Mutating a minibinder against a Hyphomicrobiales phage tail protein

Target, a phage tail protein from Hyphomicrobiales (possibly one domain of it): MATKLVAQPLDDILARYGSALEGLGKGKATRVMGRALNYEGQRAFVQVKRALRKQTSIPTAMINRGTKTVKASTKAGGALQFAIVGTGRPLPLKVFGPRQFGAGTKATVWGRRQLFPGAFMGPRPGEIAPRLGGQVFHRDGKSRLPIEMLYGPGIANELVKDESAQSFYEALPRILDRVGKEIATVLRGF

Starting binder: NKVKKKIKKFKESEEVQKLAKEMKDLKKEKDDDSDEDKEKKIKKKIELIKKFLELPINLINKLKSEDPTEDDIEELVKFFRNFFKQ

Predicted starting complex, target first:
Amino acid sequence: MATKLVAQPLDDILARYGSALEGLGKGKATRVMGRALNYEGQRAFVQVKRALRKQTSIPTAMINRGTKTVKASTKAGGALQFAIVGTGRPLPLKVFGPRQFGAGTKATVWGRRQLFPGAFMGPRPGEIAPRLGGQVFHRDGKSRLPIEMLYGPGIANELVKDESAQSFYEALPRILDRVGKEIATVLRGF
Amino acid sequence: NKVKKKIKKFKESEEVQKLAKEMKDLKKEKDDDSDEDKEKKIKKKIELIKKFLELPINLINKLKSEDPTEDDIEELVKFFRNFFKQ
């Protein structure tokens, strides 16, 4: 499962700028605009990852493995688009530091320590369960079976929500401002 | 001087002046508003930048056949820089 945040290029507008500026003898336009987009996009990526960590409580190492950038091409005819890609399905609750109590299981998820009533860690009390890996379960009714594994957030779903998405949208004016300023640099001839 | 007149006419056009004023007005708004109002302001700024970037493409394409001077190019440079300073 994968999702994207895309720095909305002006559709084909940046490509048309590249072509127009090349016609004025400014043949490095695509390279300069692409570098500007990638520079500001990478800074936005750092902020998005920070927001995603706070929003979800997913460990930083998992966020780093589950997110990447797709950089703008700096070659003529290449895509002048920056994107942040998030991959990963909802993670098992075990990832979020669960501890069992009499009323249920507590875990740090979605930015807060919370109780999941009636949730239990399997399979044996007081043992690290190698085969079940300390998973957190809940019964779906009053019966002892069936049991269902509990999940927290996933990177793909959360990337495009809340503070993660907001951090990216807050960066877009800076990204576009930088690209616009570089048009002046290309016009002047570097 | 034909090129200089085209650049001046473009810079003074009603559409360019309107976008520059809208951007200036947007920066003057207080940012003590709610998170929803902040999102609105960001969306509006993005839209203004997109509209602004769209306008000069046709002018630039026309200039390639008309041998603009360095002074002509500098006027375009000032135009872009002034808009993005705001």
């Amino acid at each position: 499962m994968a999702t994207k945040l895309v720095a909305q290029p002006l559709d084909d507008i940046l490509a048309r700028y590249g072509s127009a500026l090349e016609g004025l003898g400014k043949g490095k336009a695509t390279r300069v605009m692409g570098r500007a987009l990638n520079y500001e996009g990478q800074r936005a990526f750092v902020q998005v990852k920070r927001a995603l960590r706070k929003q979800t409580s997913i460990p930083t190492a998992m966020i780093n493995r589950g997110t990447k950038t797709v950089k703008a091409s700096t070659k003529a005819g290449g895509a002048l688009q920056f994107a942040i890609v998030g991959t990963g399905r909802p993670l098992p609750l075990k990832v979020f530091g669960p501890r069992q109590f009499g009323a249920g299981t507590k875990a740090t998820v979605w930015g807060r320590r919370q109780l999941f009533p009636g949730a239990f860690m399997g399979p044996r009390p007081g043992e690290i369960a190698p085969r079940l890996g300390g998973q957190v379960f809940h019964r779906d009714g009053k019966s002892r079976l069936p049991i269902e594994m509990l999940y927290g957030p996933g990177i793909a779903n959360e990337l495009v929500k809340d503070e993660s998405a907001q951090s990216f949208y807050e960066a877009l004016p800076r990204i576009l401002d930088r690209v616009g300023k570089e048009i002046a640099t290309v016009l002047r001839g570097f | 001087n034909k090129v200089k007149k085209k650049i001046k006419k473009f810079k003074e056009s009603e559409e360019v002046q309107k976008l520059a004023k809208e951007m200036k007005d947007l920066k003057k708004e207080k940012d003590d508003d709610s998170d929803e109002d902040k999102e609105k302001k960001i969306k509006k700024k993005i839209e203004l930048i997109k509209k602004f970037l769209e306008l000069p493409i046709n002018l630039i394409n026309k200039l390639k056949s008309e041998d603009p001077t360095e002074d002509d190019i500098e006027e375009l440079v000032k135009f872009f820089r002034n808009f993005f300073k705001q």

All structures and changes in binding here are predicted, not measured.

Trial 1. The binder mutations E54Q and P56T leave predicted binding about the same. E54 packs against target I13 and forms a salt bridge with target R16, whereas neutral Q54 makes a hydrogen bond to that arginine. T56 adds a hydroxyl that bonds to target Y17, which the proline only grazes. Elsewhere, binder P68 and I73 lose contact with the target, so gains and losses may cancel. The starting design remains the template.

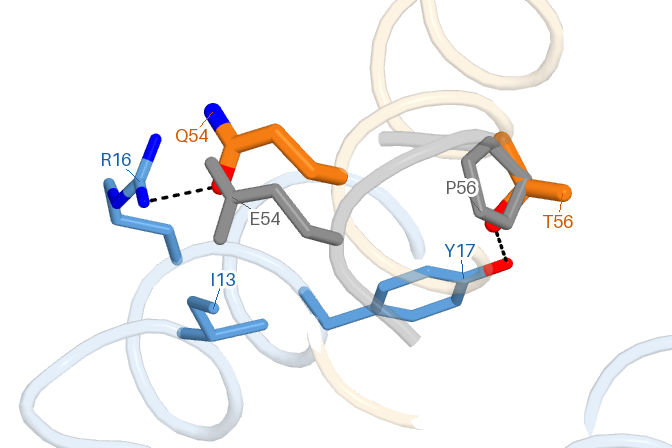
E54Q and P56T near target I13, R16 and Y17, with old side chains in gray, new ones in orange and target residues in blue. Here and below, any dashes link polar atoms that lie close in one sampled model; the text goes by what most predictions agree on, which may be fewer bonds.

Trial 2. With I49Q and I60L, the design ranks level with the template. I49 rests against target L176, while Q49 only brushes target L172 and P173. L60 stays on target Y17, A20 and L21 but lets go of L24. Binder L53 now reaches target L176, perhaps making up for the lost isoleucine. Neither mutation is kept.

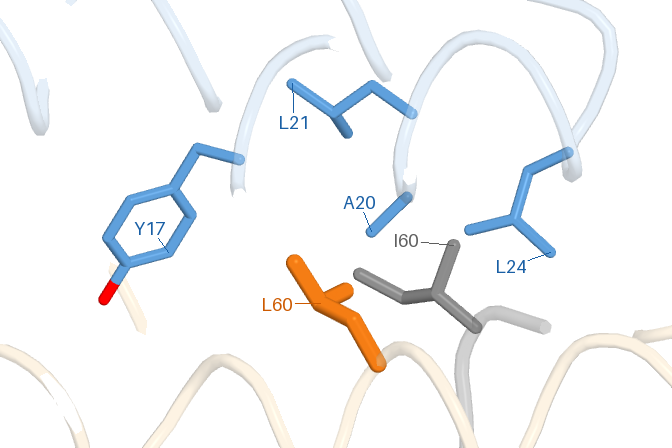
I60L beside target Y17, A20, L21 and L24.

Trial 3. E39Q and L63E are predicted to impair binding severely, and the binder no longer has a reliable placement on the target. In the template, E39 lies just within reach of target Q166, and L63 of target L24. Such faint contacts do not explain the result. A charge replacing leucine could disturb the binder's own packing, but that is conjecture. The template stands.

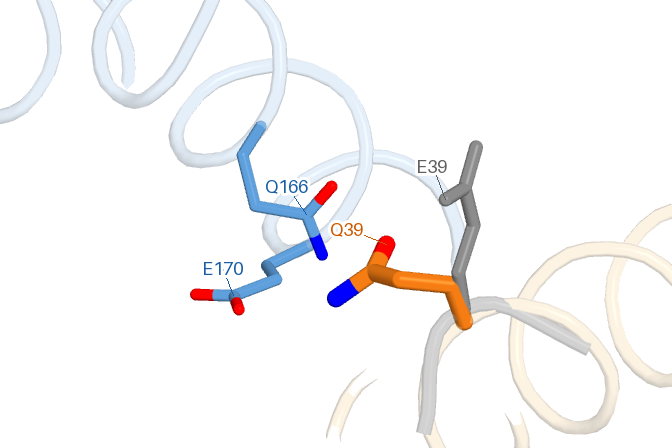
E39Q near target Q166 and E170, with the variant superimposed on the template's pose.

Trial 4. The variant carrying E39T and I46T ranks higher. T39 grazes target Q166 as the glutamate does, but removes a negative charge near target E163 and E170. I46 covers target L172, P173 and L176, while the smaller T46 keeps only L172. Binder I49 picks up target P173, and binder L76 gains target L187. Less repulsion or easier seating of the helices could account for the gain, and the two mutations cannot be separated. This design becomes the template.

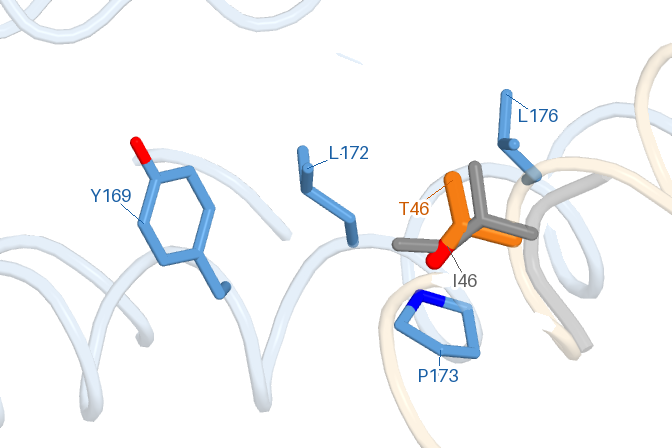
I46T beside target Y169, L172, P173 and L176.

Trial 5. Adding T39K and K50M is predicted to improve binding. The longer K39 packs against target Q166 and brings a positive charge to an acidic stretch. K50 touches only target P9, but M50 spreads over target Q8, P9, L10 and L176. A flexible, uncharged side chain plausibly suits those leucines better than lysine does. Both mutations pass into the template.

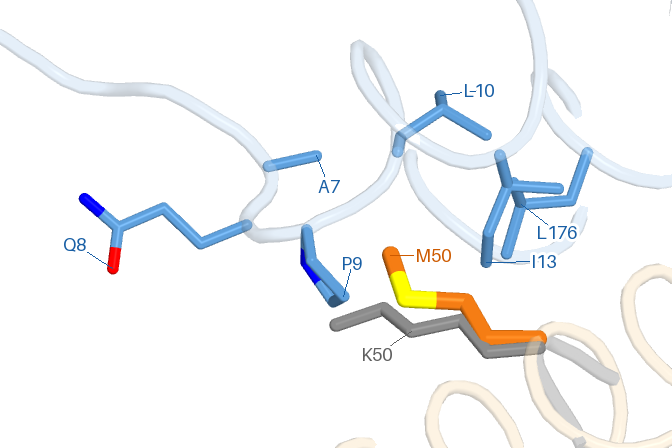
K50M among target A7, Q8, P9, L10, I13 and L176.

Trial 6. K39E with I57D ranks far lower, and no dependable bound arrangement emerges. I57 normally lies against target R16 and Y17. Aspartate offers little nonpolar surface there and is also a poor helix former. E39 puts an acid back where lysine meets target Q166, but the starting design holds its pose with that residue, so I57D is the likelier cause. Both are dropped.

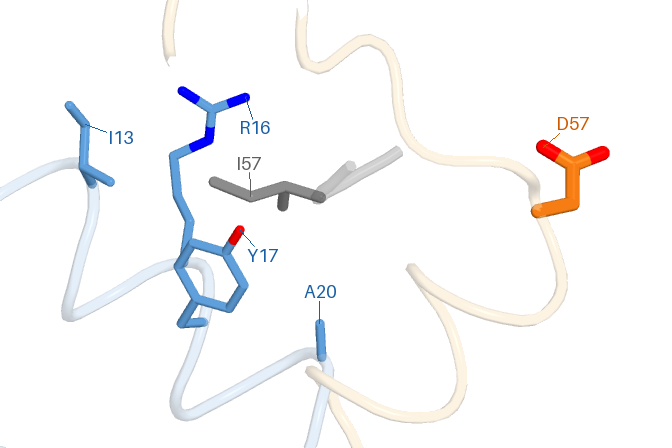
I57D near target I13, R16, Y17 and A20, with the variant overlaid on the template's pose.

Trial 7. After I49V and F84M, the binder is predicted to bind much more weakly. The shorter V49 keeps target L176 but loses P173. F84 lays its ring against target D177, G180 and K181, while M84 makes only glancing contact in that area. Glycine leaves an open patch on the target helix, which a flat ring probably covers better. A new salt bridge from binder K39 to target E163 does not compensate, and the template is unchanged.

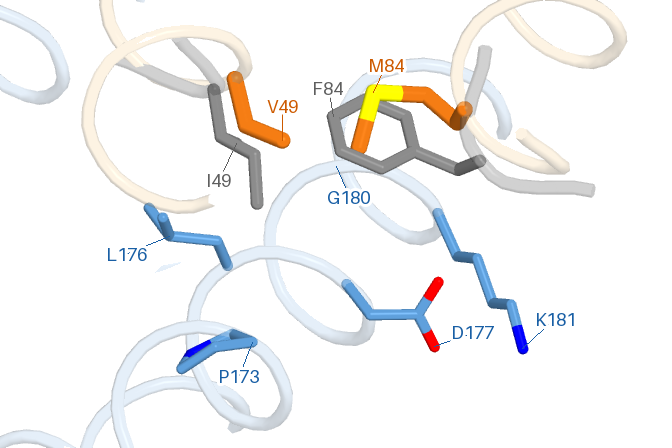
F84M and I49V along target P173, L176, D177, G180 and K181.

Trial 8. I57E and F80Y bring a steep fall in rank and leave the binding pose uncertain. As in trial 6, an acid replaces the isoleucine on target R16 and Y17, and the nearby arginine does not rescue the design. F80 sits among target Y17, I183 and L187, where an added hydroxyl might be crowded or lack a partner. Either mutation could be responsible, and neither is retained.

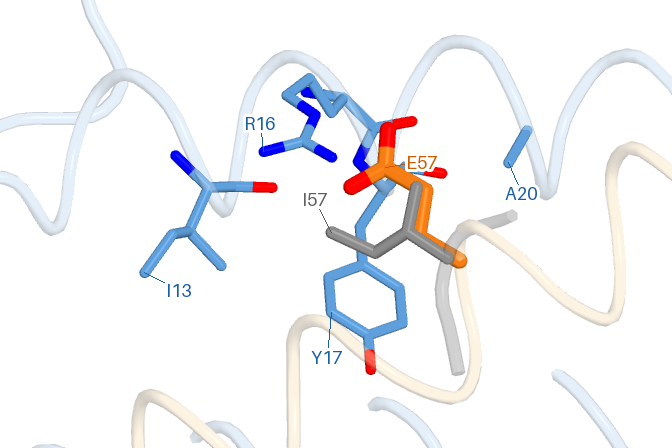
I57E near target I13, R16, Y17 and A20, with the variant placed on the template's pose.

Trial 9. The pair L53H and F80M is predicted to weaken binding greatly. H53 keeps leucine's main-chain hydrogen bond to target Y17, packs against target Y17 and L176, and adds hydrogen bonds to Y17 and the L176 backbone. M80 holds target I183 and L187 but loses Y17, and binder M50 comes away from target L176. The new bonds may not repay the cost of burying a polar ring, or the missing phenyl ring may matter more. The template stays.

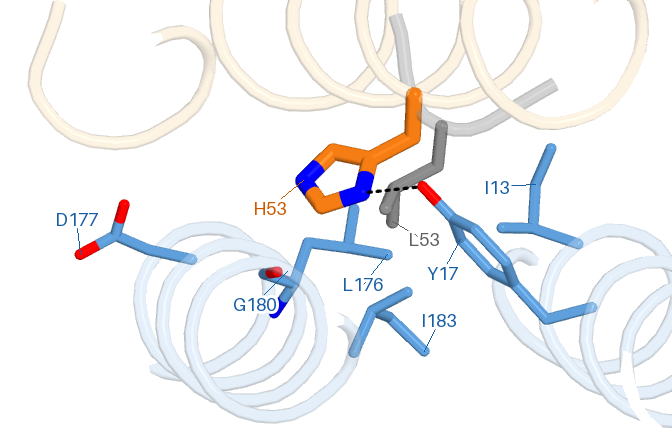
L53H among target I13, Y17, L176, D177, G180 and I183.

Trial 10. A design with L53Q and N61D ranks far below the template, with no trustworthy pose. L53 bonds to target Y17 through its main chain, which glutamine could also do, so the side chain's polarity is a more plausible problem. That would agree with trial 9. However, D61 also puts a charge where N61 rests on target A20. Both are discarded.

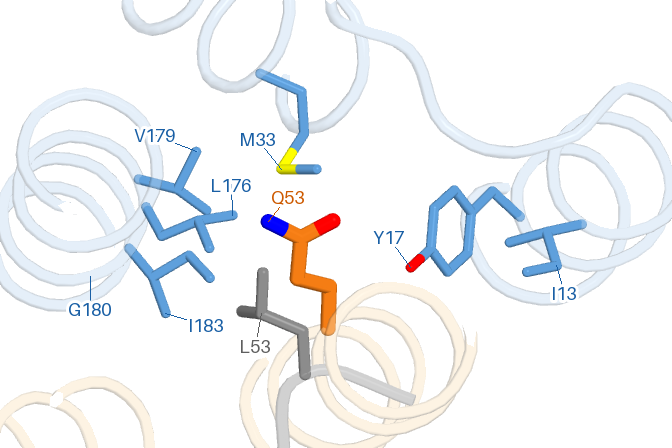
L53Q with target I13, Y17, M33, L176, V179, G180 and I183.

Trial 11. Predicted binding deteriorates sharply with T46V and L63K, and the binder's position becomes unresolved. T46 packs against target L172. Valine is similar in size, and isoleucine is also accommodated there, so suspicion falls on L63K. L63 hardly meets target L24, yet both variants that charge this position lose their pose, which suggests a role in the binder's fold. The template is kept.

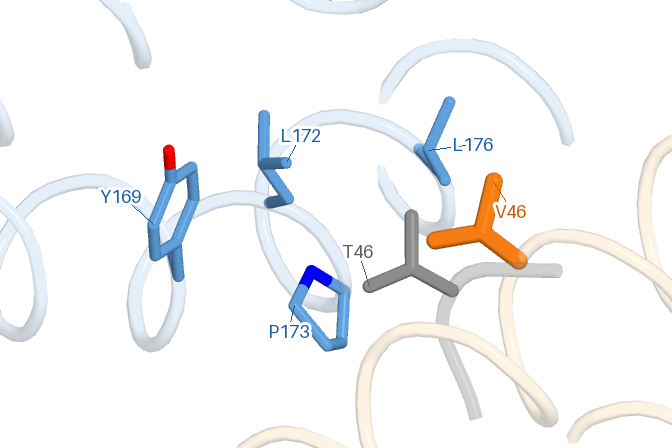
T46V near target Y169, L172, P173 and L176, with the variant aligned to the template's pose.

Trial 12. With I49Q and K64Q, the binder is predicted to bind more tightly. Q49 preserves isoleucine's packing on target P173 and L176, while its amide bonds to target D177 and the P173 backbone. Q64 stays against target G23 but gives up lysine's contact with L24. Binder K39 also pairs with target E163, and binder L53 settles on target Y17. I49Q makes no such hydrogen bonds in trial 2, so its value may depend on neighbors such as T46 and M50, and K64Q may contribute too. This becomes the template.

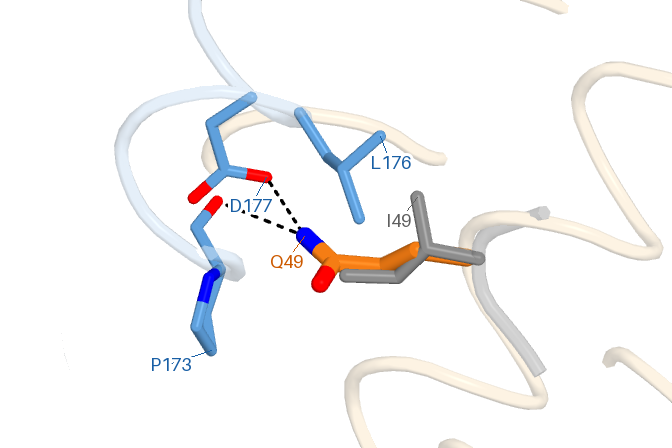
I49Q beside target P173, L176 and D177.

Trial 13. P56N together with D67E ranks much lower. Residue 56 only skims target Y17 in either form, and loop residue 67 has no lasting target contact. The losses lie elsewhere: binder L53's main-chain bond to target Y17, binder M50's packing on target L176 and binder K39's salt bridge. A subtle change in binder shape is possible, though trial 1 shows that proline 56 can be replaced without a drop in rank. Neither mutation is adopted.

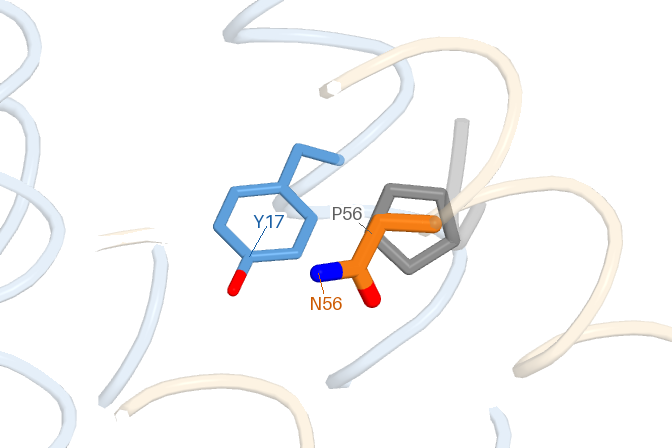
P56N next to target Y17.

Trial 14. V77T and Q86N are predicted to impair binding. V77 packs against target L187 and R188, whereas T77 keeps R188 but trades L187 for A184. Binder M50 also loses target L10. Since residue 86 makes no persistent target contact, the likelier cause is the hydroxyl that replaces a methyl beside the target's leucine. The template carries on.

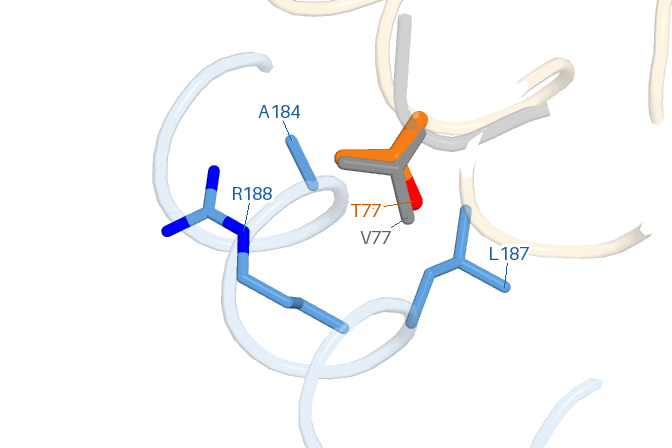
V77T beside target A184, L187 and R188.

Trial 15. I57L and E74G make no appreciable difference to the ranking. L57 lies on target R16 and Y17 just as isoleucine does, which supports a need for nonpolar bulk at the position where acids fare badly. G74 gives up the salt bridge to target R188, suggesting that this pairing is dispensable, unless leucine offsets its loss. The template keeps I57 and E74.

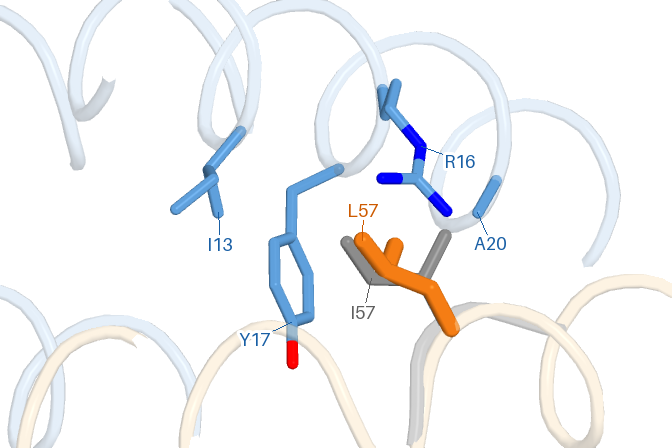
I57L beside target I13, R16, Y17 and A20.

Trial 16. Combining V77T with R81E lowers the rank. R81 holds a positive charge close to target R188, and E81 turns that into a salt bridge while packing on target A184. T77, however, again leaves target L187, and binder M50 again loses target L10. Any benefit from the charge reversal seems too small to overcome the threonine. Both mutations are set aside.

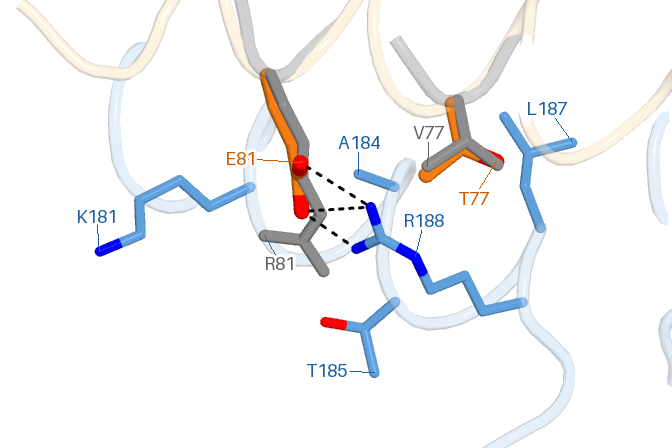
V77T and R81E near target K181, A184, T185, L187 and R188.

Trial 17. For I60L and F84W, the prediction is much weaker binding. L60 keeps target Y17 and L24 but loses A20. W84 covers target L176, D177 and G180 like phenylalanine and adds hydrogen bonding to D177. Meanwhile binder Q49 loses its bond to that aspartate, and binder M50 loses target L10. I60L is tolerated in trial 2, on a different template, so the bulkier ring may be displacing useful contacts. The template does not change.

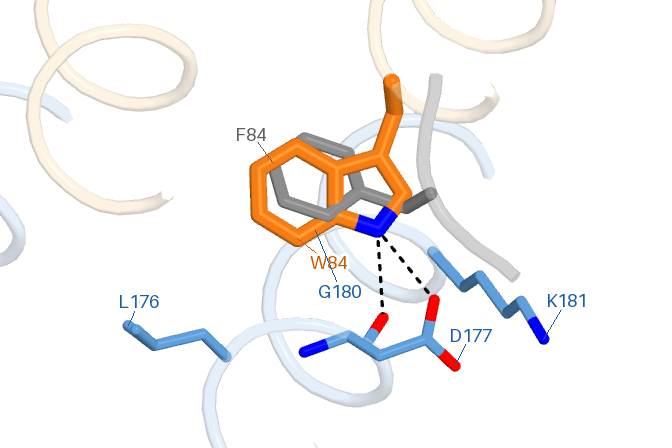
F84W against target L176, D177, G180 and K181.

Trial 18. N58F with V77T falls far down the ranking. N58 lightly touches target R16, and F58 finds no stable contact, probably leaving a nonpolar ring exposed. This time T77 keeps target L187 but loses R188. Binder I73, E74 and F80 also shed contacts with target L187, R188 and I183, respectively, suggesting that the binder's fourth helix has shifted. Neither mutation is carried forward.

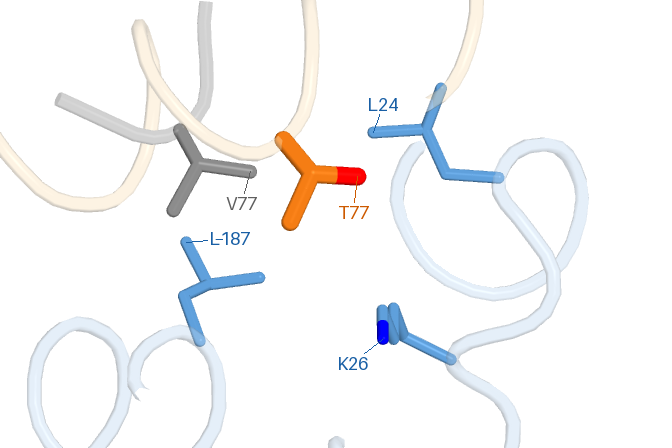
V77T with target L24, K26 and L187, with the old binder superimposed on the new pose.

The best design is the template from trial 12. It carries E39K, I46T, I49Q, K50M and K64Q, ranks far above the starting binder and has a confidently predicted interface.

Final binder: NKVKKKIKKFKESEEVQKLAKEMKDLKKEKDDDSDEDKKKKIKKKTELQMKFLELPINLINKLQSEDPTEDDIEELVKFFRNFFKQ

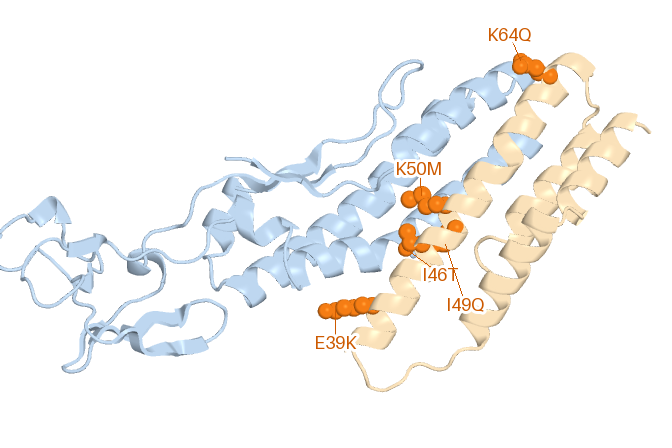
The final complex, with the target in pale blue, the binder in pale orange and side chains that differ from the start as orange spheres.

Against this target, the predictions favor a largely nonpolar face built from the binder's third and fourth helices. Because mutations come in pairs, each preference is an inference. The center favors methionine at 50 against target P9, L10, I13 and L176, leucine at 53 on target Y17, and isoleucine or leucine at 57 on target R16 and Y17, with I60 extending the surface to target A20 and L24. Valine is preferred at 77 against target L187 and R188, and phenylalanine at both 80, beside target Y17, I183 and L187, and 84, over target G180.

Toward the edges, the predictions favor lysine at 39 near target E163, a small threonine at 46 on target L172, glutamine at 49 where it can both pack and bond to target P173 and D177, and glutamine at 64 by target G23. The salt bridges from binder 54 and 74 appear less important.

They disfavor acids at 57, polar side chains at 53, charges at 63, threonine at 77 and the tested replacements for F80 and F84. Extra hydrogen bonds or salt bridges accompany better predicted binding only where the surrounding nonpolar packing largely survives.